# Shaping a nanobody interface against a Pseudomonas SRPBCC family protein

The target is an SRPBCC family protein from an unclassified Pseudomonas.

Target sequence: MLEQSVAEIYIEAPINAVYDYATQPEHWPQWHPTSLRADVGDGGTPASDVQFVEVVDLMGVELTLNHRVVLDERPLAFATQFTSSKGQGSVRYDLHHQGTGTLFKRTLTYELNEPLPKLNVRMRDISAQAMANLQRRVEALRGA

Starting nanobody, numbered sequentially along the chain: EVQLVESGGGLVQAGGSLRLSCVASGITISDDIMAWYRQPPGNERDWVATIDGDDTDYADSVKGRFTVSRDNAKNTLYLQMNSLEPEDTATYYCWDFNNDIWGQGTLVTVSS

Predicted starting complex, target first:
């Protein structure tokens, strides 16, 4: 069963600053609660077709996600597709100017090899927390 | 060797009860997310119940009739099945989400 978690937040920061922070996978553990680490060889925002590894903690289970970047339209959109031993999916960021800041949308689409009911609810809660964390971190960097 | 072994299946009349067991060896399941699935003859495998710590969840078709539980001292997962119906006829499997390990299955046949 294909599941989707969409979360959106306003961030009081310029769009390039939001994009550059959010799209560097090595930053993901700093704001996304399930992300433990990511390794993008040269660091920074990976370009289209670049592959990289992220390790996540899914409800106490450590998973390796193998990502491939499928969209890198700075500063408006970024996306990966990923596979793992438990399933596959995609992550997509969409950014828009709004007032003096940025509207940031994150869409997670995933399908487990075997369904695990209640995971969708947990992922929705985690996504909401991730958005709040991202907002706080990017705004703090700008306010220094 | 890591394995899950189900038992307790058999032939039962509609309205009857069975308790299925799933014994784990080579792993400890006490902290794992565990589930029961079933595969009716000639059909796809369907989710039945999940247990995560003390939290349980059930498919609508079995809610109120089936109870998943575990005994950590025996490293065993259980499925208590009450008020059985012919539609419950299936091979029942236990699954360890954390280790991605399935048992071999145990056949439950419910006759009218």
């Amino acid at each position: 069963m294909l599941e989707q978690s969409v979360a959106e937040i306003y961030i009081e920061a310029p769009i390039n600053a939001v994009y550059d922070y959010a799209t560097q996978p090595e930053h993901w553990p700093q704001w996304h609660p399930t992300s433990l680490r990511a390794d993008v060889g040269d660091g920074g925002t990976p370009a289209s077709d670049v592959q990289f590894v992220e390790v996540v903690d899914l409800m106490g289970v450590e998973l390796t996600l193998n990502h491939r970047v499928v969209l890198d339209e700075r500063p408006l959109a970024f996306a990966t597709q990923f596979t793992s031993s438990k399933g596959q999916g995609s992550v997509r960021y969409d950014l828009h100017h709004q007032g003096t800041g940025t509207l940031f949308k994150r869409t997670l689409t995933y399908e487990l090899n075997e369904p695990l009911p209640k995971l969708n609810v947990r992922m929705r809660d985690i996504s909401a927390q991730a958005m709040a964390n991202l907002q706080r971190r990017v705004e703090a960097l700008r306010g220094a | 060797e890591v394995q899950l072994v189900e038992s307790g299946g058999g032939l039962v009349q509609a309205g009857g009860s069975l308790r299925l067991s799933c014994v784990a060896s080579g792993i400890t399941i006490s902290d794992d997310i565990m589930a029961w699935y079933r595969q009716p003859p000639g059909n796809e495998r369907d989710w039945v119940a999940t247990i995560d710590g003390d939290d349980t969840d059930y498919a609508d078709s079995v809610k109120g009739r089936f109870t998943v539980s575990r005994d950590n001292a025996k490293n065993t997962l259980y499925l208590q099945m009450n008020s059985l119906e012919p539609e419950d006829t299936a091979t029942y499997y236990c699954w360890d989400f954390n280790n991605d390990i399935w048992g071999q299955g145990t056949l439950v046949t419910v006759s009218s």

All structures and outcomes here are predictions from modelling, and none has been checked by experiment.

## CDR2 and CDR3 at the target's loops

The first step is T56G+D57E+F97I. In CDR2, the backbone of Thr56 hydrogen-bonds to target Lys118, and Asp57 rests against that lysine. In CDR3, Phe97 lies against target Val61, Lys86 and Leu116, and its backbone hydrogen-bonds to Lys86. The variant scores below the starting design and cannot be placed reliably on the target. Losing the aromatic ring may matter, but the swaps cannot be separated.

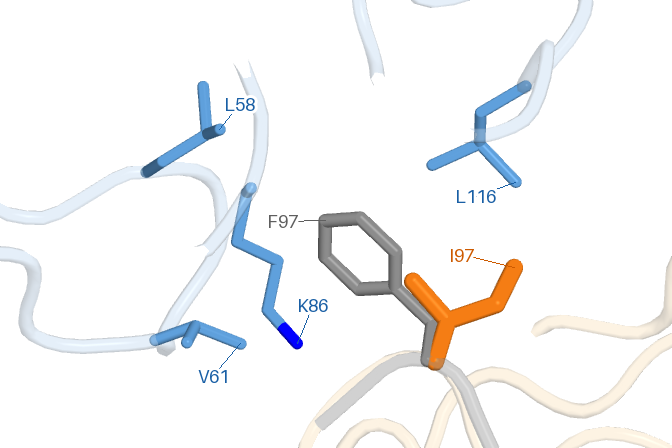
F97I overlaid on the earlier design's pose, with the old side chain gray, the new one orange and target Leu58, Val61, Lys86 and Leu116 blue. These views use one predicted model apiece and draw its polar contacts as dashes; a bond that most other predictions lack is treated as absent in the text.

D55G removes a CDR2 side chain from an aspartate that only grazes target Lys118 and Arg122. Predicted affinity rises, and this design becomes the current lead. Gly55 keeps just a faint contact with Lys118. The contacts do not explain the gain, though glycine may let the loop turn more comfortably.

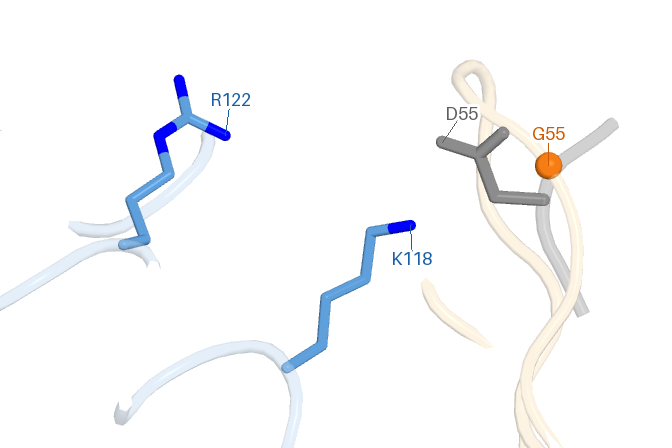
D55G beside target Lys118 and Arg122.

T50V+N98M alters Thr50 in CDR2, which touches target Leu116, and Asn98 in CDR3, which touches target Val61. The pair comes out far behind in the prediction, with no dependable binding geometry. Both swaps put nonpolar side chains beside nonpolar partners, so matching hydrophobicity appears insufficient here.

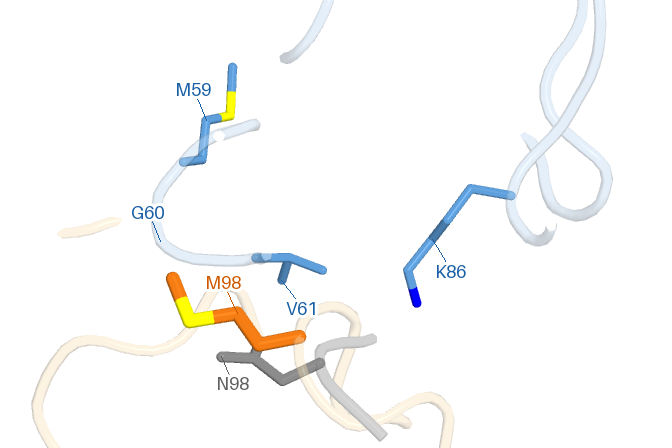
N98M with target Met59, Gly60, Val61 and Lys86.

F97V+N99W replaces the binder's ring against target Val61, Lys86 and Leu116, along with Asn99, which brushes target Lys86. This is expected to be a much weaker binder, and its position on the target is uncertain. Valine probably covers too little of the surface under the ring, although Trp99 could also interfere.

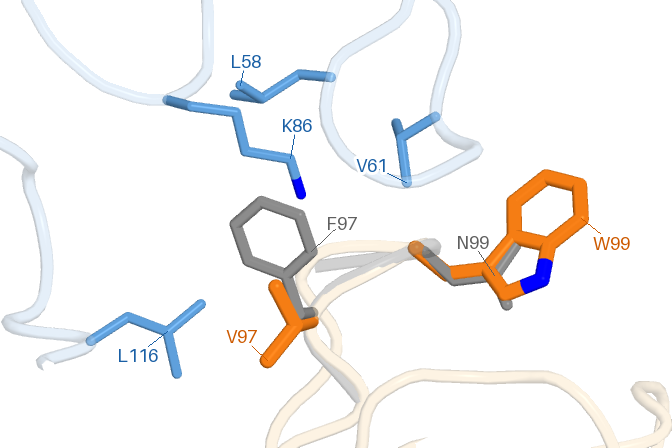
F97V+N99W overlaid on the earlier design's pose, with target Leu58, Val61, Lys86 and Leu116.

W95K+D100N stays within CDR3, where Trp95 leans on target Glu114 and Asp100 lightly meets target Ser85 and Lys86. Predicted affinity falls sharply, and no trustworthy complex emerges. A lysine could in principle pair with the glutamate, but it may be a poor substitute for the broad, rigid tryptophan. The share due to D100N is unknown.

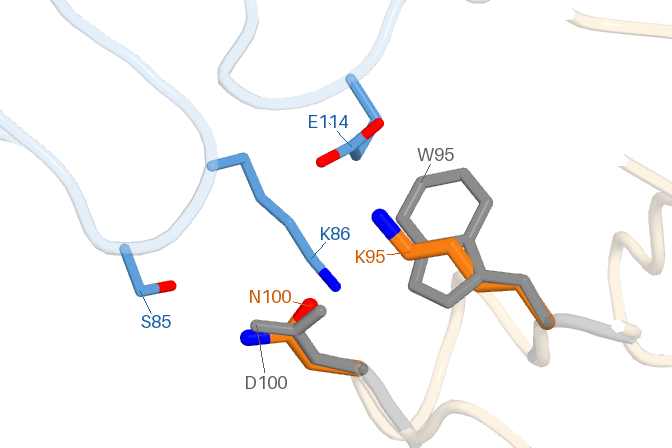
W95K+D100N overlaid on the earlier design's pose, with target Ser85, Lys86 and Glu114.

D57Y changes a CDR2 aspartate that has no consistent target contact in the current lead. The swap is predicted to weaken binding. The variant's placement is unreliable, so its contacts offer no explanation.

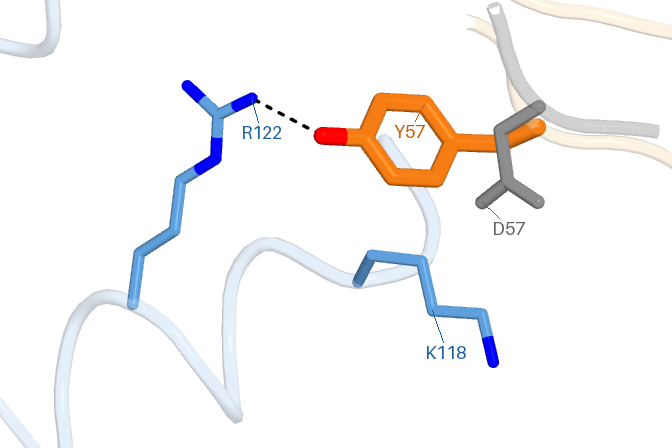
D57Y near target Lys118 and Arg122.

Next comes D52N+F97I+D100R. In the current lead, Asp52 of CDR2 forms a salt bridge with target Lys118, Phe97 covers target Val61, Lys86 and Leu116, and Asp100 skims target Ser85 and Lys86. The design scores far below the current lead and finds no convincing orientation. It gives up the ring and the salt bridge while putting positive charge near a target lysine, and any of these could be costly.

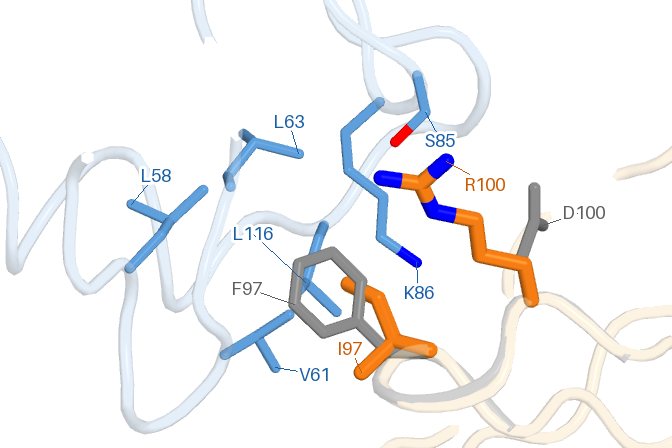
F97I and D100R overlaid on the earlier design's pose, with target Leu58, Val61, Leu63, Ser85, Lys86 and Leu116.

## CDR1 and CDR3 around target Met59 and Leu116

I33V+D52N+F97L brings in CDR1, where Ile33 sits against target Met59 and Leu116. It also changes Asp52, paired with target Lys118, and Phe97, which shares Leu116 with Ile33. The combination is predicted to weaken binding greatly, leaving the arrangement of the complex unresolved. Shrinking both nonpolar side chains may leave their common patch underfilled, with the lost charge as another possible cause.

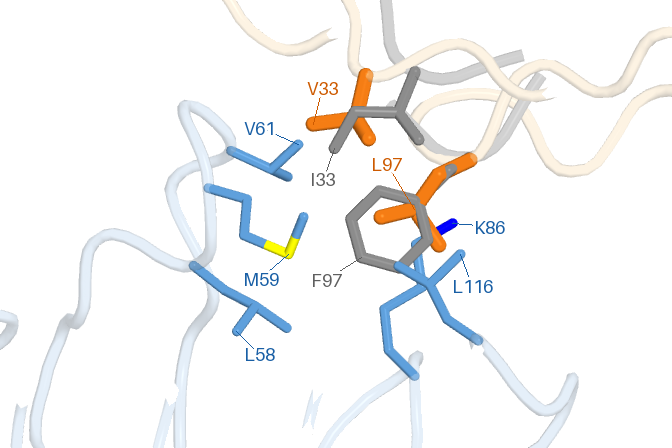
I33V and F97L with target Leu58, Met59, Val61, Lys86 and Leu116.

F97N on its own exchanges the binder's ring over target Val61, Lys86 and Leu116 for a small amide. Predicted affinity falls steeply, and the nanobody can no longer be positioned with confidence. This swap isolates position 97 and suggests that it needs a large, mostly nonpolar side chain, since an amide offers valine and leucine little to nestle against.

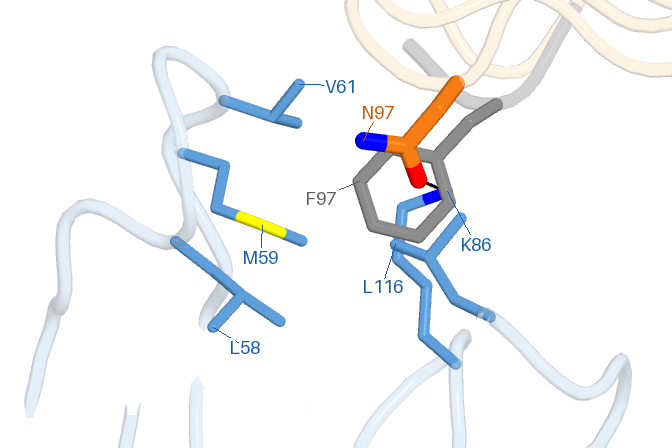
F97N among target Leu58, Met59, Val61, Lys86 and Leu116.

I33P puts proline in place of the CDR1 isoleucine that meets target Met59 and Leu116. In the prediction it comes out far behind, without a credible docking arrangement. Proline has a short reach, restricts the backbone and lacks an amide hydrogen, so it may distort CDR1 as well as withdraw contact.

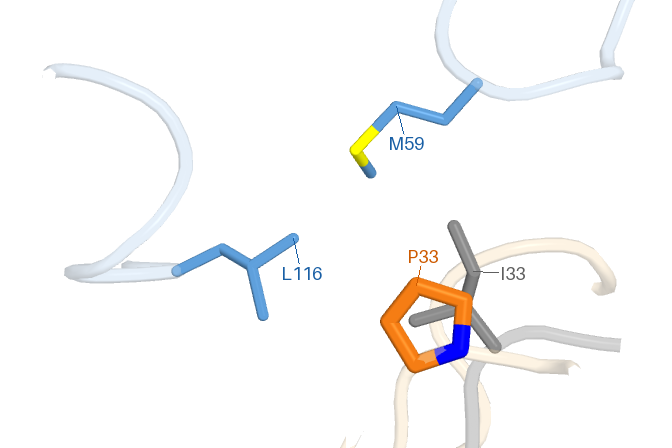
I33P beside target Met59 and Leu116.

I33L+F97W changes Ile33, against target Met59 and Leu116, together with Phe97, against target Val61, Lys86 and Leu116. The result is expected to be a stronger binder and takes over as the current lead. Leu33 keeps the isoleucine's partners. Trp97 retains the phenylalanine's contacts, extends to target Leu58 and Met59, and hydrogen-bonds to their backbone. The indole probably suits this site because it combines a wide nonpolar face with an NH donor, though neither swap is tried alone.

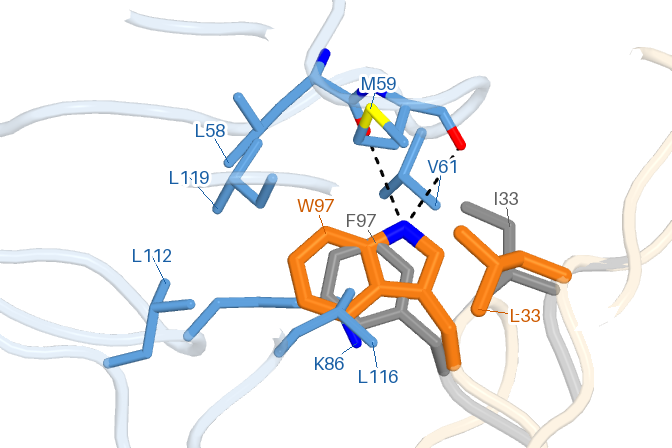
I33L+F97W with target Leu58, Met59, Val61, Lys86, Leu112, Leu116 and Leu119.

## CDR2 and its neighbours along target residues 114 to 122

D57Y+N98V changes Asp57, now in slight contact with target Lys118, and Asn98, against target Val61. It scores below the current lead. Tyr57 settles against Lys118 and Val98 stays on Val61, so the contacts give no clear reason. Tyrosine at 57 has now lowered the prediction alone and accompanied a decline in a pair, which makes it the likelier cause.

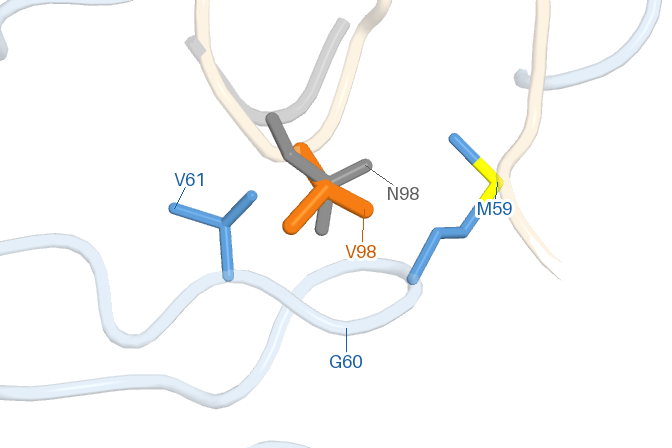
N98V with target Met59, Gly60 and Val61.

In T50I+W95F, the binder replaces Thr50, which just reaches target Leu116 and Lys118, and Trp95, which lies against target Glu114 and Leu116. Predicted affinity falls a long way, and the binding mode becomes uncertain. The pair echoes earlier steps with a branched aliphatic residue at 50 or a replacement for Trp95. Either a poor fit at 50 or the smaller ring could be responsible.

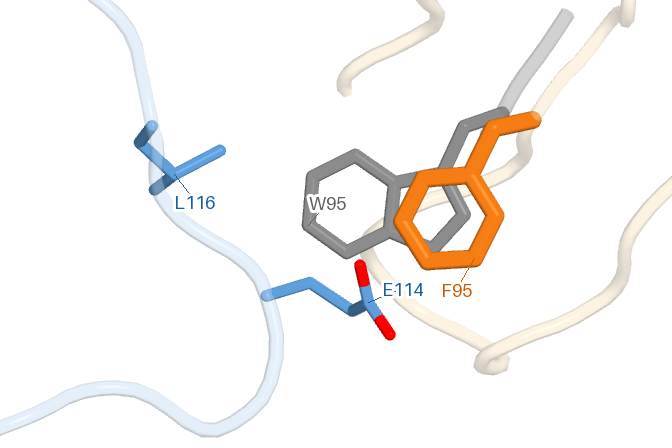
W95F beside target Glu114 and Leu116.

L33F+G55A+D100S touches all three CDRs. Leu33 contacts target Met59 and Leu116, while Gly55 and Asp100 only graze target Lys118 and Lys86, respectively. The variant comes out behind in the prediction. Phe33 adds target Pro117, Ser100 hydrogen-bonds to Lys86, and Ala55 has no lasting contact. Binder Trp47 and Asp57 engage Lys118, the latter through a salt bridge. However, framework Arg45 loses its salt bridge to target Glu114, and Trp97 its hydrogen bond to the Met59 backbone. The nanobody may have shifted, trading useful interactions for less valuable ones.

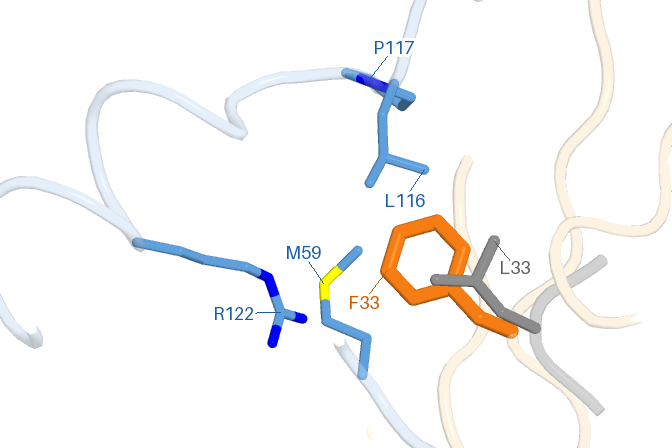
L33F with target Met59, Leu116, Pro117 and Arg122.

T50W+D57F+N98V replaces Thr50, at the fringe of target Leu116 and Lys118, Asp57, at the fringe of Lys118, and Asn98, against target Val61. The combination is predicted to strengthen binding and becomes the current lead. Trp50 lies against Leu116 and Lys118 and hydrogen-bonds to the backbone of target Pro117. Phe57 spans Lys118 and the target's helical Val121 and Arg122, while Val98 meets target Gly60 as well as Val61. In the framework, Tyr37 gains contact with target Glu114 and Trp47 with Lys118.

The new rings plausibly cover the long carbon stems of lysine and arginine along with the nearby nonpolar residues. Given the tyrosine results, a ring at 57 seems insufficient in itself. The difference could lie in the absent hydroxyl or in the company of Trp50.

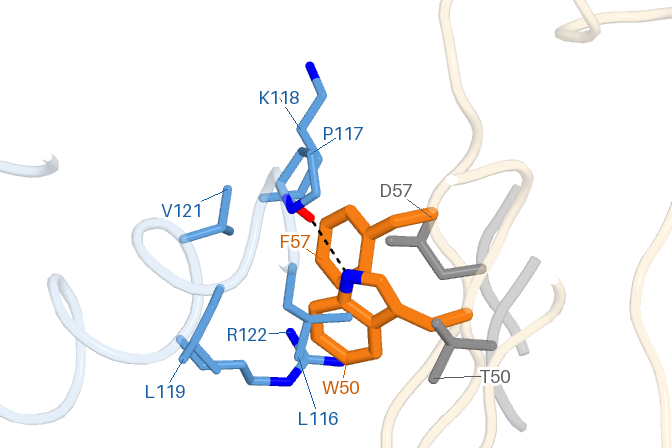
T50W and D57F with target Leu116, Pro117, Lys118, Leu119, Val121 and Arg122.

## The contacts at target Arg122 and residues 58 to 61

D52W+Y58F+V98A alters Asp52, now salt-bridged to target Arg122, the binder's Tyr58, which brushes target Lys118, and Val98, against target Gly60 and Val61. It scores far below the current lead. Trp52 touches target Met59 and cannot form the salt bridge. Phe58 still only brushes Lys118, and Ala98 scarcely reaches target Val61 and Lys86. Phe57 also loses Val121 and Arg122, and Trp97 its hydrogen bond to Met59. Asp52 may help hold CDR2 against the target helix, although the shorter residue at 98 could contribute too.

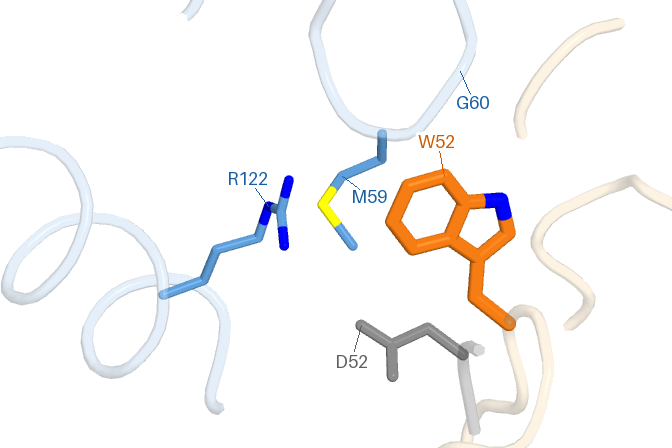
D52W with target Met59, Gly60 and Arg122.

D52N+D100N neutralizes two binder aspartates, Asp52 in its salt bridge with target Arg122 and Asp100 in marginal contact with target Lys86. A much weaker binder is expected, and no well-defined complex is obtained. Asparagine nearly preserves the shape of aspartate, which points to charge. Position 52 is the likelier source because its contact is closer, but it is not isolated.

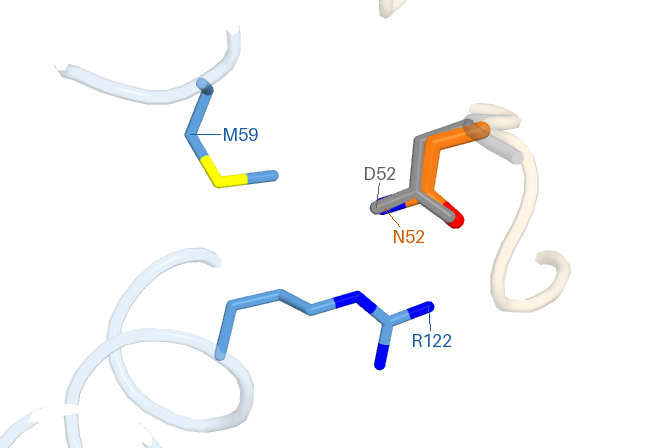
D52N overlaid on the earlier design's pose, with target Met59 and Arg122.

W97Y replaces the CDR3 tryptophan that contacts target Leu58, Met59, Val61, Lys86, Leu112 and Leu116 and hydrogen-bonds to the backbone of Leu58 and Met59. Predicted affinity falls markedly. Tyr97 keeps the hydrogen bond to Leu58, the main-chain bond to Lys86 and contact with Leu58, Met59, Val61 and Lys86. It loses the Met59 hydrogen bond and no longer reaches Leu112 or Leu116, while binder Val98 slips off target Gly60. The smaller ring apparently cannot bridge the target's loops as the indole does.

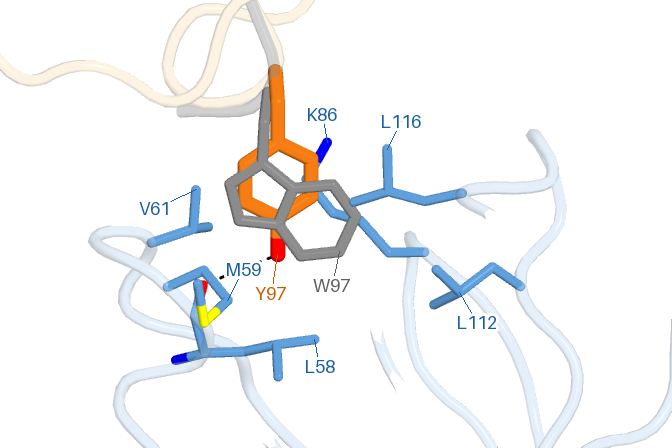
W97Y among target Leu58, Met59, Val61, Lys86, Leu112 and Leu116.

## What this target wants from a binder

The best design carries I33L+T50W+D55G+D57F+F97W+N98V. It scores far above the starting nanobody, and its predicted interface is of moderate confidence.

Its sequence is: EVQLVESGGGLVQAGGSLRLSCVASGITISDDLMAWYRQPPGNERDWVAWIDGDGTFYADSVKGRFTVSRDNAKNTLYLQMNSLEPEDTATYYCWDWVNDIWGQGTLVTVSS

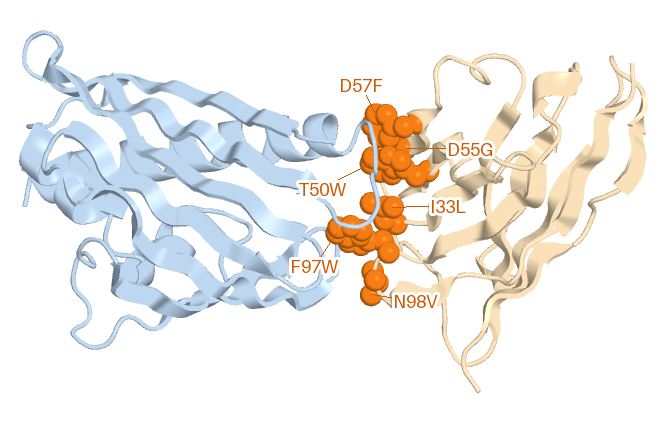
The whole final complex, with the target pale blue, the binder pale orange and the side chains that differ from the start as orange spheres.

The predictions most clearly favor tryptophan at binder position 97, where it spans the target's nonpolar patch from Leu58 to Leu116 and hydrogen-bonds to the backbone of Leu58 and Met59. The best design flanks it with moderately sized aliphatic residues, Leu33 against target Met59 and Leu116, and Val98 against target Gly60 and Val61.

Along target residues 116 to 122, the predictions favor Trp50 and Phe57 in CDR2, supported only as a set with Val98. They also favor keeping a negative charge at 52 opposite target Arg122, and having glycine at 55. The stretch from target Glu114 to Lys118 engages retained binder residues: Arg45 forms a salt bridge with Glu114, Tyr37, Trp95 and Trp102 lie against that glutamate, Tyr37 hydrogen-bonds to the Pro115 backbone, and Trp47 covers Pro117 and Lys118. Of these, only Trp95 is ever swapped.

Single swaps argue against asparagine or tyrosine at 97, proline at 33 and tyrosine at 57. Combined swaps caution, less directly, against aliphatic residues at 97, valine or isoleucine at 50, phenylalanine at 33, and replacing Asp52 or Trp95. Added contacts do not always improve the prediction, and the favored designs gain them while keeping the Trp97 hydrogen bonds and the salt bridges to target Glu114 and Arg122.